# Reshaping a nanobody against a MarR family regulator

The target, a MarR family transcriptional regulator from an unclassified Thioalkalivibrio (possibly one domain of it): MRIETPASRPTDPGTSAVAEREITASGKRHQQMLATVDLLRCHPGLTSSELSRTRTAESMGLDRYMIARRLPDAETAGLVERGPSRRDVMTHRTGVTWWPKEVE

The starting binder, a 116-residue nanobody: QVQLVESGGGLVQPRGSLRLSCAASGFTVGRAYVSWYRQAPGKEREMVSTIHKGTNGANYSDSVKGRFTISRDNAKNTVYLHMNSLKPEDTAVYYCNANYKGLDPWGQGTQVTVSS

Predicted starting complex, target first:
């Protein structure tokens, strides 16, 4: 992983604007992941669709797409885990429930 | 070999309280997700509450939040549903279910009747 602290200038041959954009995008995904974990801690045992309908998610600016993509990232980071599947009463689709893990 | 047995159902007055028990054998409840479901006549079975394996994290349906509490006693290998402020709408057969290492056992159910 390459980390660059300053933004690149167009004329700097030793710096890549592509690398800077990738670092910024990765930082945004990480921030969304942490917000999604916080959301889940407020509402444990919900599917991604159920989480997206909470007032907490709305206040955090997290939509269903963001939540659904960030929960697997949080699982990989060891912050959450999948639980039993359940049918969503609004969409009638079956989804896994998500649970925060106790971490140190 | 794995088994769940519900008990504690009965007839109760509105605003009353009741504690259901789900006793497990053949596996440890502390390593399982344990859920209470209920089914009223003519209705689909619905999730009431689920307790997380290994912790006291829990989820509740909107219809029971603030009135029901799920808990676990690892020494007795039993999960409880503490029901307070009962309403006629809570009348149903209550089922215990566990999710443990690919096994998904169900109990036979216990009837709760809340009469006005």

The site on the target comprised strand residues E81 to R87, W99 and P100, plus loop residues P44, G45, L46 and E102. Numbering runs sequentially along each chain, without an antibody scheme.

Each variant was made from the incumbent, the best design so far, and compared with it. All structures and binding changes were computed rather than measured.

## The surface around target E81, P84 and W99

The Y33Q, T55L and A58R variant was predicted to be a far worse binder than the starting design. Binder Y33, in CDR1, had hydrogen-bonded to target E81 and rested against G83, P84 and W99. In CDR2, T55 had touched target E102, while A58 grazed target P44 and W99. The variant could not be placed reliably. Losing the ring was a plausible cause, though the swaps were not separated.

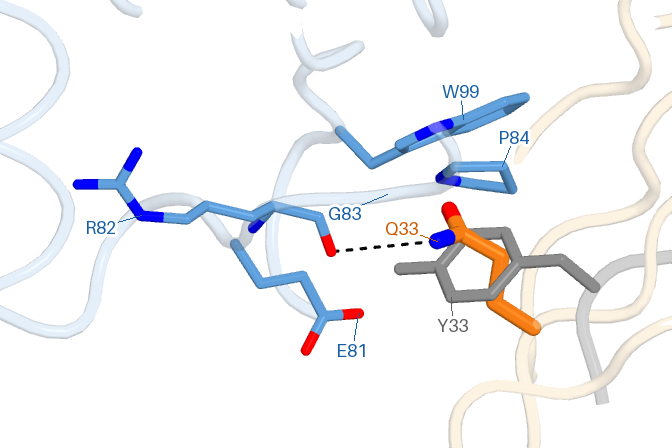
Y33Q near target E81, P84 and W99, with the old side chain gray, the new one orange and target residues blue. Only one of the repeated predictions is pictured each time, with dashes for its possible hydrogen bonds; the description keeps to bonds found in a majority of the models.

Where Y33I, T55Y and N99L were made, predicted affinity fell sharply. Binder Y33 and CDR3's N99 had both leaned on target P84, and no convincing complex remained. Isoleucine is hydrophobic but lacks a flat aromatic face, which may matter against a proline.

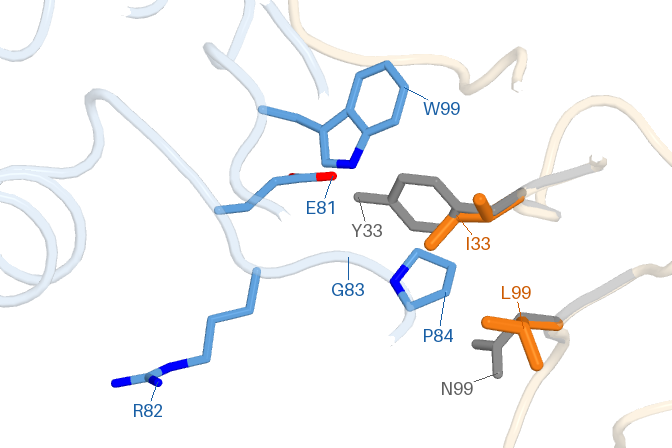
Y33I and N99L, overlaid on the earlier pose, near target P84 and W99.

Modelled binding with Y33N and H52K worsened greatly. Binder H52, in CDR2, had hydrogen-bonded to target E81 and touched target W99, as Y33 had. Lysine might seem a natural partner for glutamate, but with both rings gone the nanobody found no clear position.

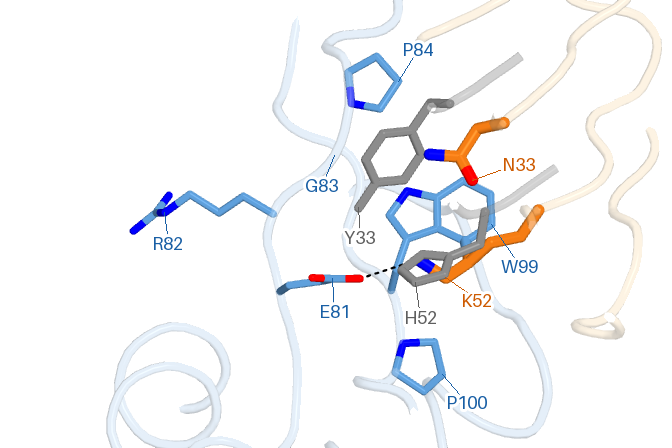
Y33N and H52K beside target E81, P84 and W99.

G30D with H52F seemed to hurt predicted binding badly, leaving the docking uncertain. Binder G30, in CDR1, had no consistent target contact, so H52F was the likelier cause: phenylalanine keeps a ring but cannot hydrogen-bond to target E81. An effect of G30D on loop shape remained possible.

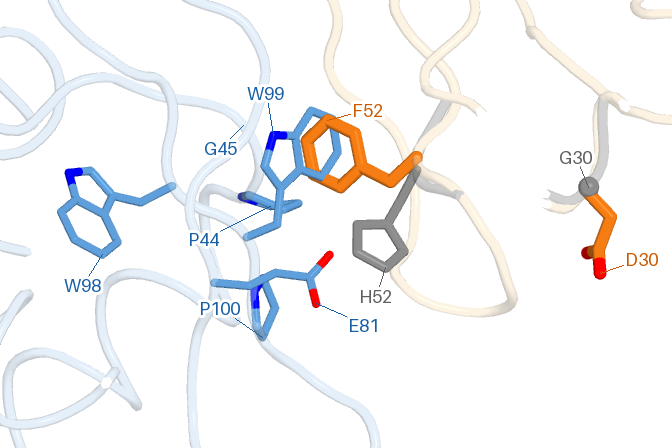
H52F and G30D, overlaid on the earlier pose, with target E81 and W99.

The Y33R, T50L and N99D variant looked much weaker in the prediction. Binder T50, in CDR2, had sat against target W99, so these swaps disturbed the packing on both W99 and P84. Arginine could in principle pair with target E81, but no dependable arrangement emerged.

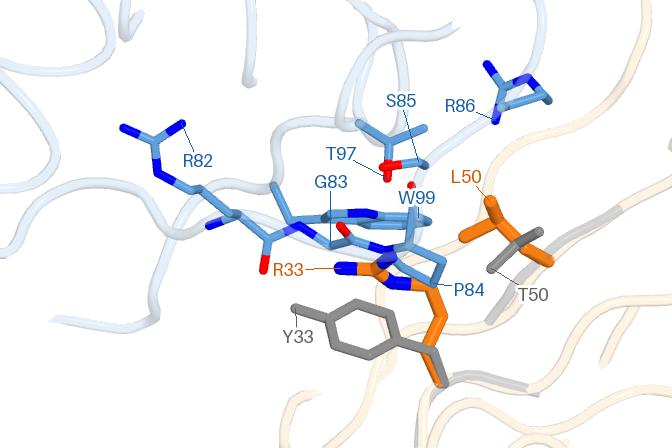
Y33R and T50L, overlaid on the earlier pose, near target P84 and W99.

With Y33P, T55N and G57F, computed affinity dropped steeply. Binder G57, in CDR2, had only brushed target W99, and the variant's placement was too uncertain to show what phenylalanine did there. Proline at 33 removed the aromatic ring and may also have distorted CDR1.

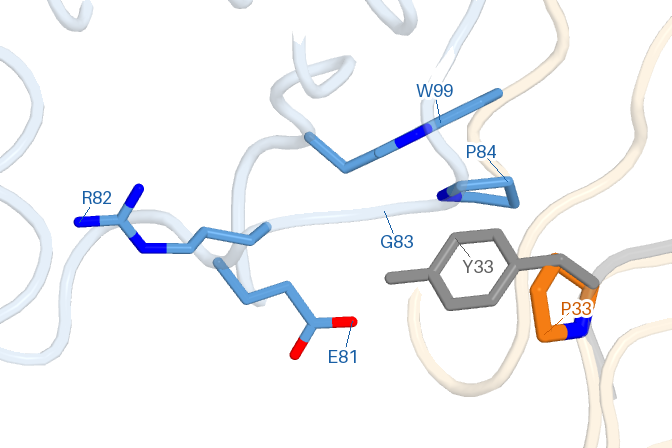
Y33P, overlaid on the earlier pose, near target E81, P84 and W99.

## From the target's P44 loop across to P84

Predicted binding with A58Y and N59F deteriorated severely. Binder N59, in CDR2, had hydrogen-bonded to the backbone of target P44 and touched G45. Phenylalanine cannot make that bond, and tyrosine at 58 added bulk near the target. Without a reliable complex, the effects could not be told apart.

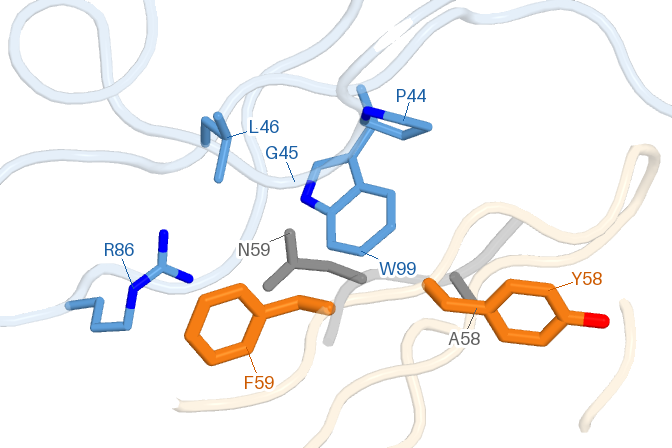
N59F and A58Y near target P44, G45 and W99.

H52Y plus A58W appeared to do heavy damage to modelled binding, and the nanobody had no settled position. Tyrosine can donate a hydrogen bond, but its longer reach may not have suited the spacing to target E81. Tryptophan may also have crowded the spot where binder A58 had grazed target P44 and W99.

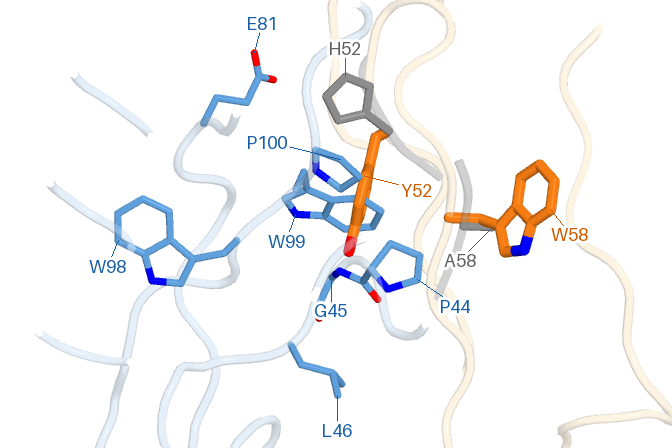
H52Y and A58W, overlaid on the earlier pose, near target P44, E81 and W99.

The Y33R and N99S variant came out as a far poorer predicted binder. Both original side chains had contacted target P84, and again no trustworthy complex formed. Arginine at 33 had now fared badly with different companions. The starting design remained the incumbent.

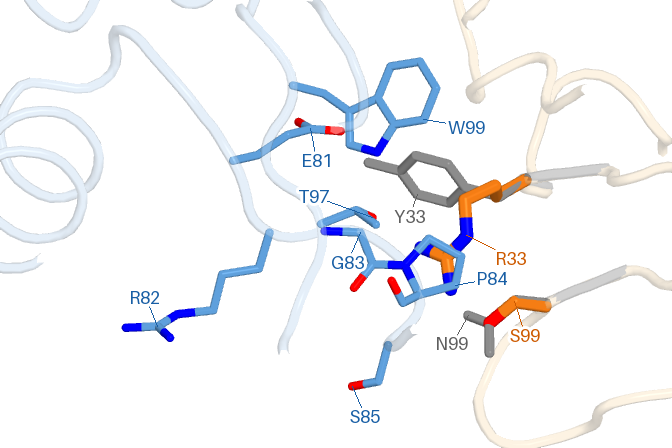
Y33R and N99S, overlaid on the earlier pose, near target E81 and P84.

Where Y33F, T55Y and N59Y were made, predicted affinity climbed, and all three swaps were carried forward. Binder F33 lost the hydrogen bond to target E81 but still lay against E81, G83, P84 and W99, suggesting that the ring mattered more than the hydroxyl. Binder Y59 traded the backbone bond to target P44 for broader packing across G45, L46, R86 and W99. That wider footprint was a plausible source of the gain, since Y55 made no lasting contact here.

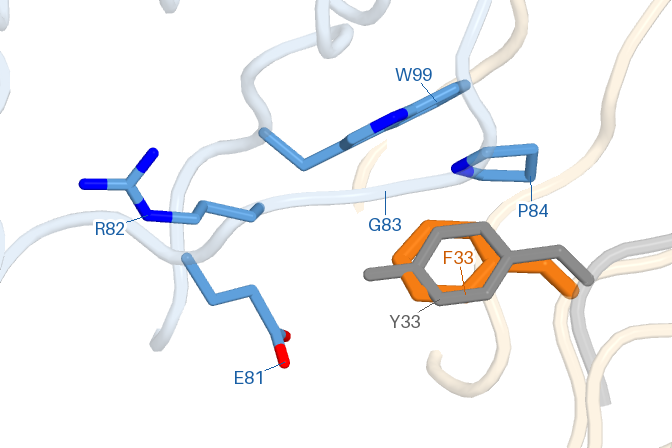
Y33F against target E81, G83, P84 and W99.

## CDR2 and the target's W99 to E102 stretch

Computed binding with G57M and N99E improved, making this the new incumbent. Where glycine had barely reached target W99, binder M57 laid a flexible, nonpolar chain against target P44, W99 and P100. Binder E99 pressed on target P84, which its predecessor by then only skimmed, and binder Y55 gained contact with target E102. Either swap could have contributed.

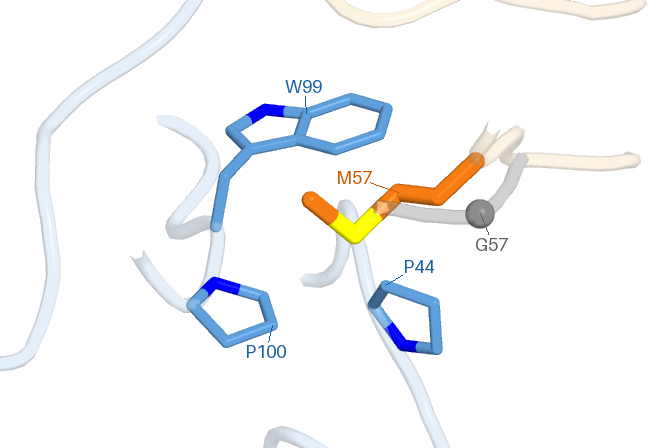
G57M among target P44, W99 and P100.

K53M with Y55W seemed to hurt predicted binding and was not kept. In the incumbent, CDR2's K53 formed a salt bridge with target E81, and Y55 hydrogen-bonded to target E102. M53 made no regular contact, while W55 touched target K101 and E102 without the hydrogen bond. Both acidic target residues thus lost a polar partner, which probably outweighed the added packing.

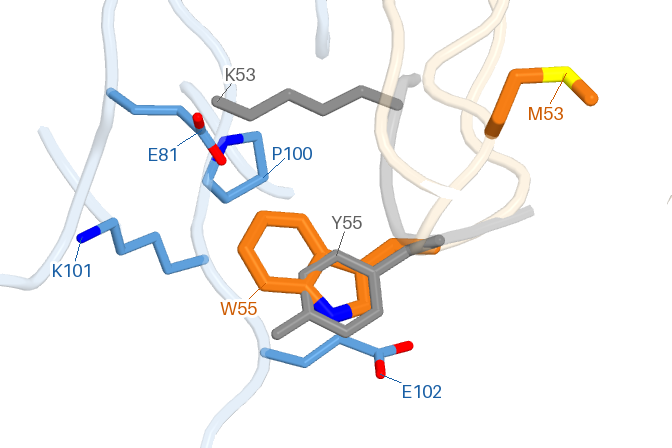
Y55W and K53M near target E81, K101 and E102.

## The contacts around target P84 and R86

The S35H and Y59I variant was modelled as far worse than the incumbent, with no credible docking. Binder Y59 had spanned target G45, L46, R86 and W99 and hydrogen-bonded to R86, a role isoleucine is poorly built for. Binder S35, in CDR1, had just reached target P84, so histidine may have been too large there.

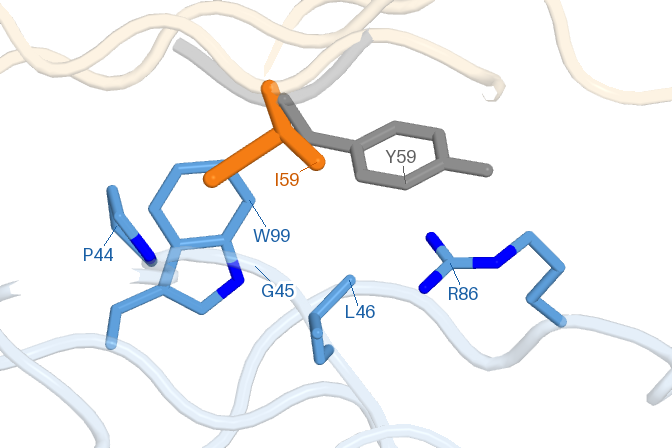
Y59I, overlaid on the earlier pose, near target G45, L46, R86 and W99.

With S35F and Y55F, expected affinity plunged and the complex became uncertain. Phenylalanine at 55 could not hydrogen-bond to target E102, but W55 had lost that bond without the nanobody losing its place. That pointed tentatively to bulk at binder position 35, beside target P84.

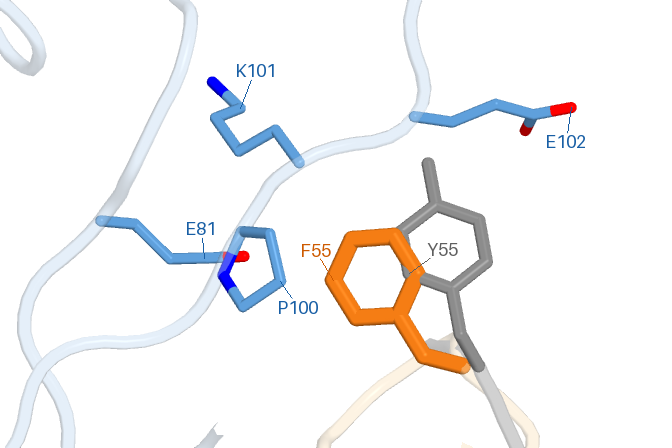
Y55F, overlaid on the earlier pose, near target P100, K101 and E102.

Predicted binding with F33I, T50L and M57V worsened drastically, and no clear interface survived. All three original binder residues had touched target W99, with F33 and T50 also meeting target P84. The replacements were all hydrophobic, suggesting that this surface needed particular shapes as well as nonpolar chemistry.

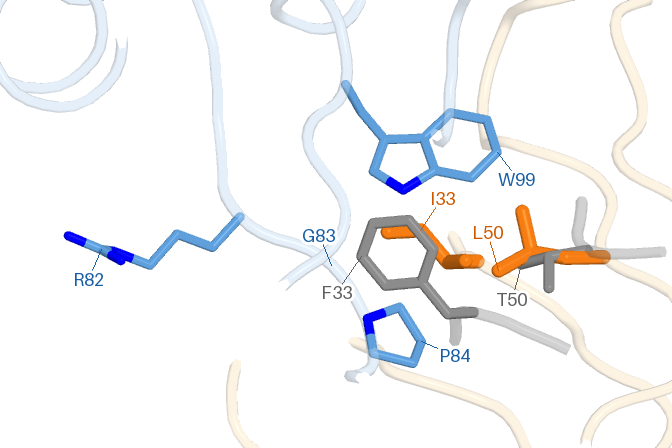
F33I and T50L beside target G83, P84 and W99.

Restoring two starting residues with F33Y and Y59N appeared to weaken modelled binding, so the incumbent stayed. Binder Y33 covered target G83, P84 and W99 just as F33 had. Binder N59 regained its bond to the backbone of target P44 and still touched G45, but gave up L46, R86 and W99. Position 59 was therefore the likelier source of the loss.

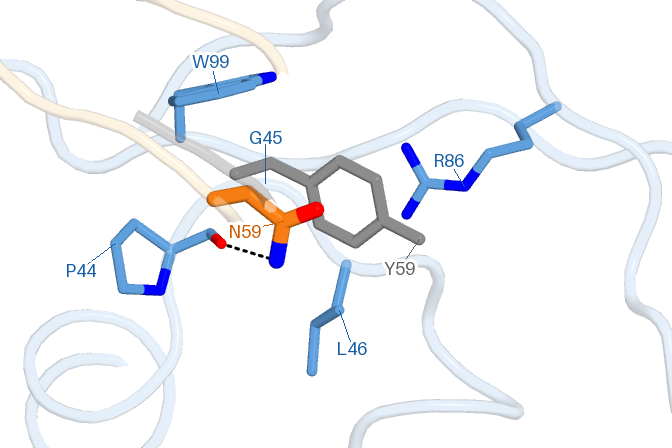
Y59N near target P44, G45, L46, R86 and W99.

## CDR2 between target E102 and P44

The G54S, Y55H and Y100R variant looked like a better binder in the prediction and became the incumbent. Binder H55 stayed against target E102 without tyrosine's hydrogen bond. Binder positions 54, in CDR2, and 100, in CDR3, had no persistent target contact before or after. The contacts did not explain this gain.

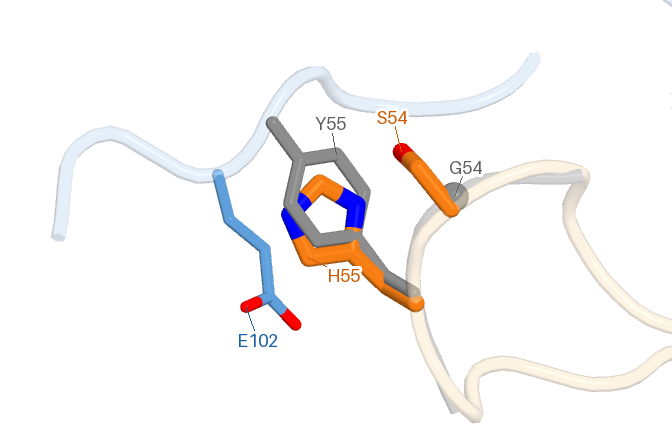
Y55H and G54S with target E102.

Where M57I and Y59W were made, computed affinity rose, and both swaps were kept. Binder M57 had been lying on target W99 and P100, whereas I57 settled against target P44. Binder W59 retained packing on target G45, R86 and W99, but lost the L46 contact and the hydrogen bond to R86. Meanwhile, binder H55 gained a hydrogen bond to the backbone of target P100. CDR2 may have fitted better as a whole, though neither swap was tested alone.

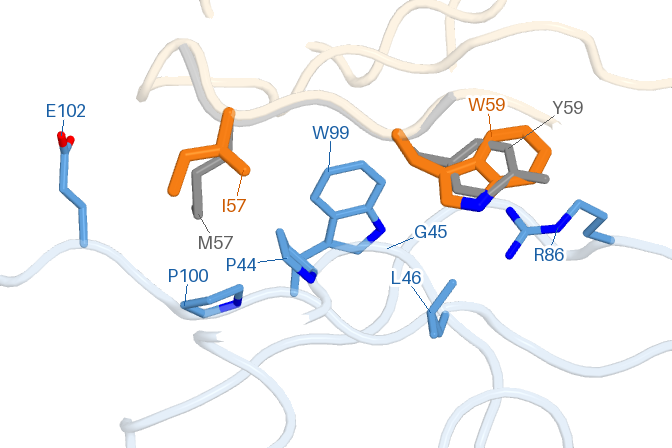
Y59W and M57I among target P44, G45, R86, W99 and P100.

## The whole interface

That variant was the best overall, with a confidently modelled interface and far better predicted binding than the start. It carried Y33F, G54S, T55H, G57I, N59W, N99E and Y100R.

Its sequence: QVQLVESGGGLVQPRGSLRLSCAASGFTVGRAFVSWYRQAPGKEREMVSTIHKSHNIAWYSDSVKGRFTISRDNAKNTVYLHMNSLKPEDTAVYYCNAERKGLDPWGQGTQVTVSS

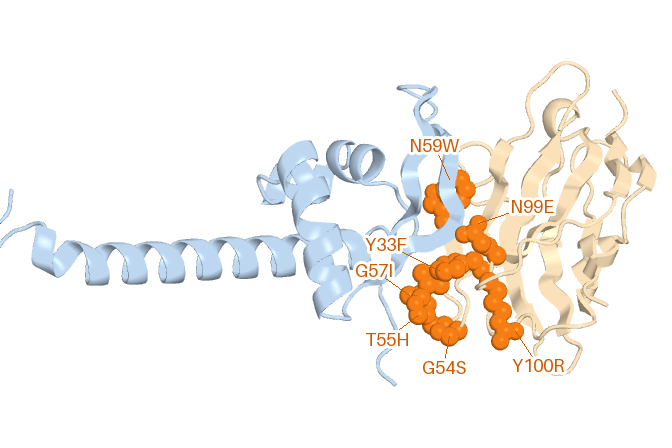
The final complex, with the target pale blue, the binder pale orange and side chains that differ from the start as orange spheres.

The predictions favored aromatic packing around target W99, flanked by polar partners for target E81. On the binder, that meant phenylalanine or tyrosine at 33 over target G83, P84 and W99, and tryptophan or tyrosine at 59 across target G45, R86 and W99. Isoleucine or methionine at 57 added nonpolar contact nearby. Binder H52 supplied a hydrogen bond to target E81, and K53 a salt bridge.

Around that core, the favored design used H55 to reach target P100 and E102, with T50 and E99 against target P84. Two framework residues were never varied: binder E44 formed a salt bridge with target R87, and binder M47 rested on target R86.

Because every variant combined swaps, the cautions are inferences. The predictions disfavored designs that removed the aromatic ring at binder position 33, replaced H52 or K53, put leucine at 50, returned 59 to a nonaromatic residue, or placed bulky side chains at 35 or 58.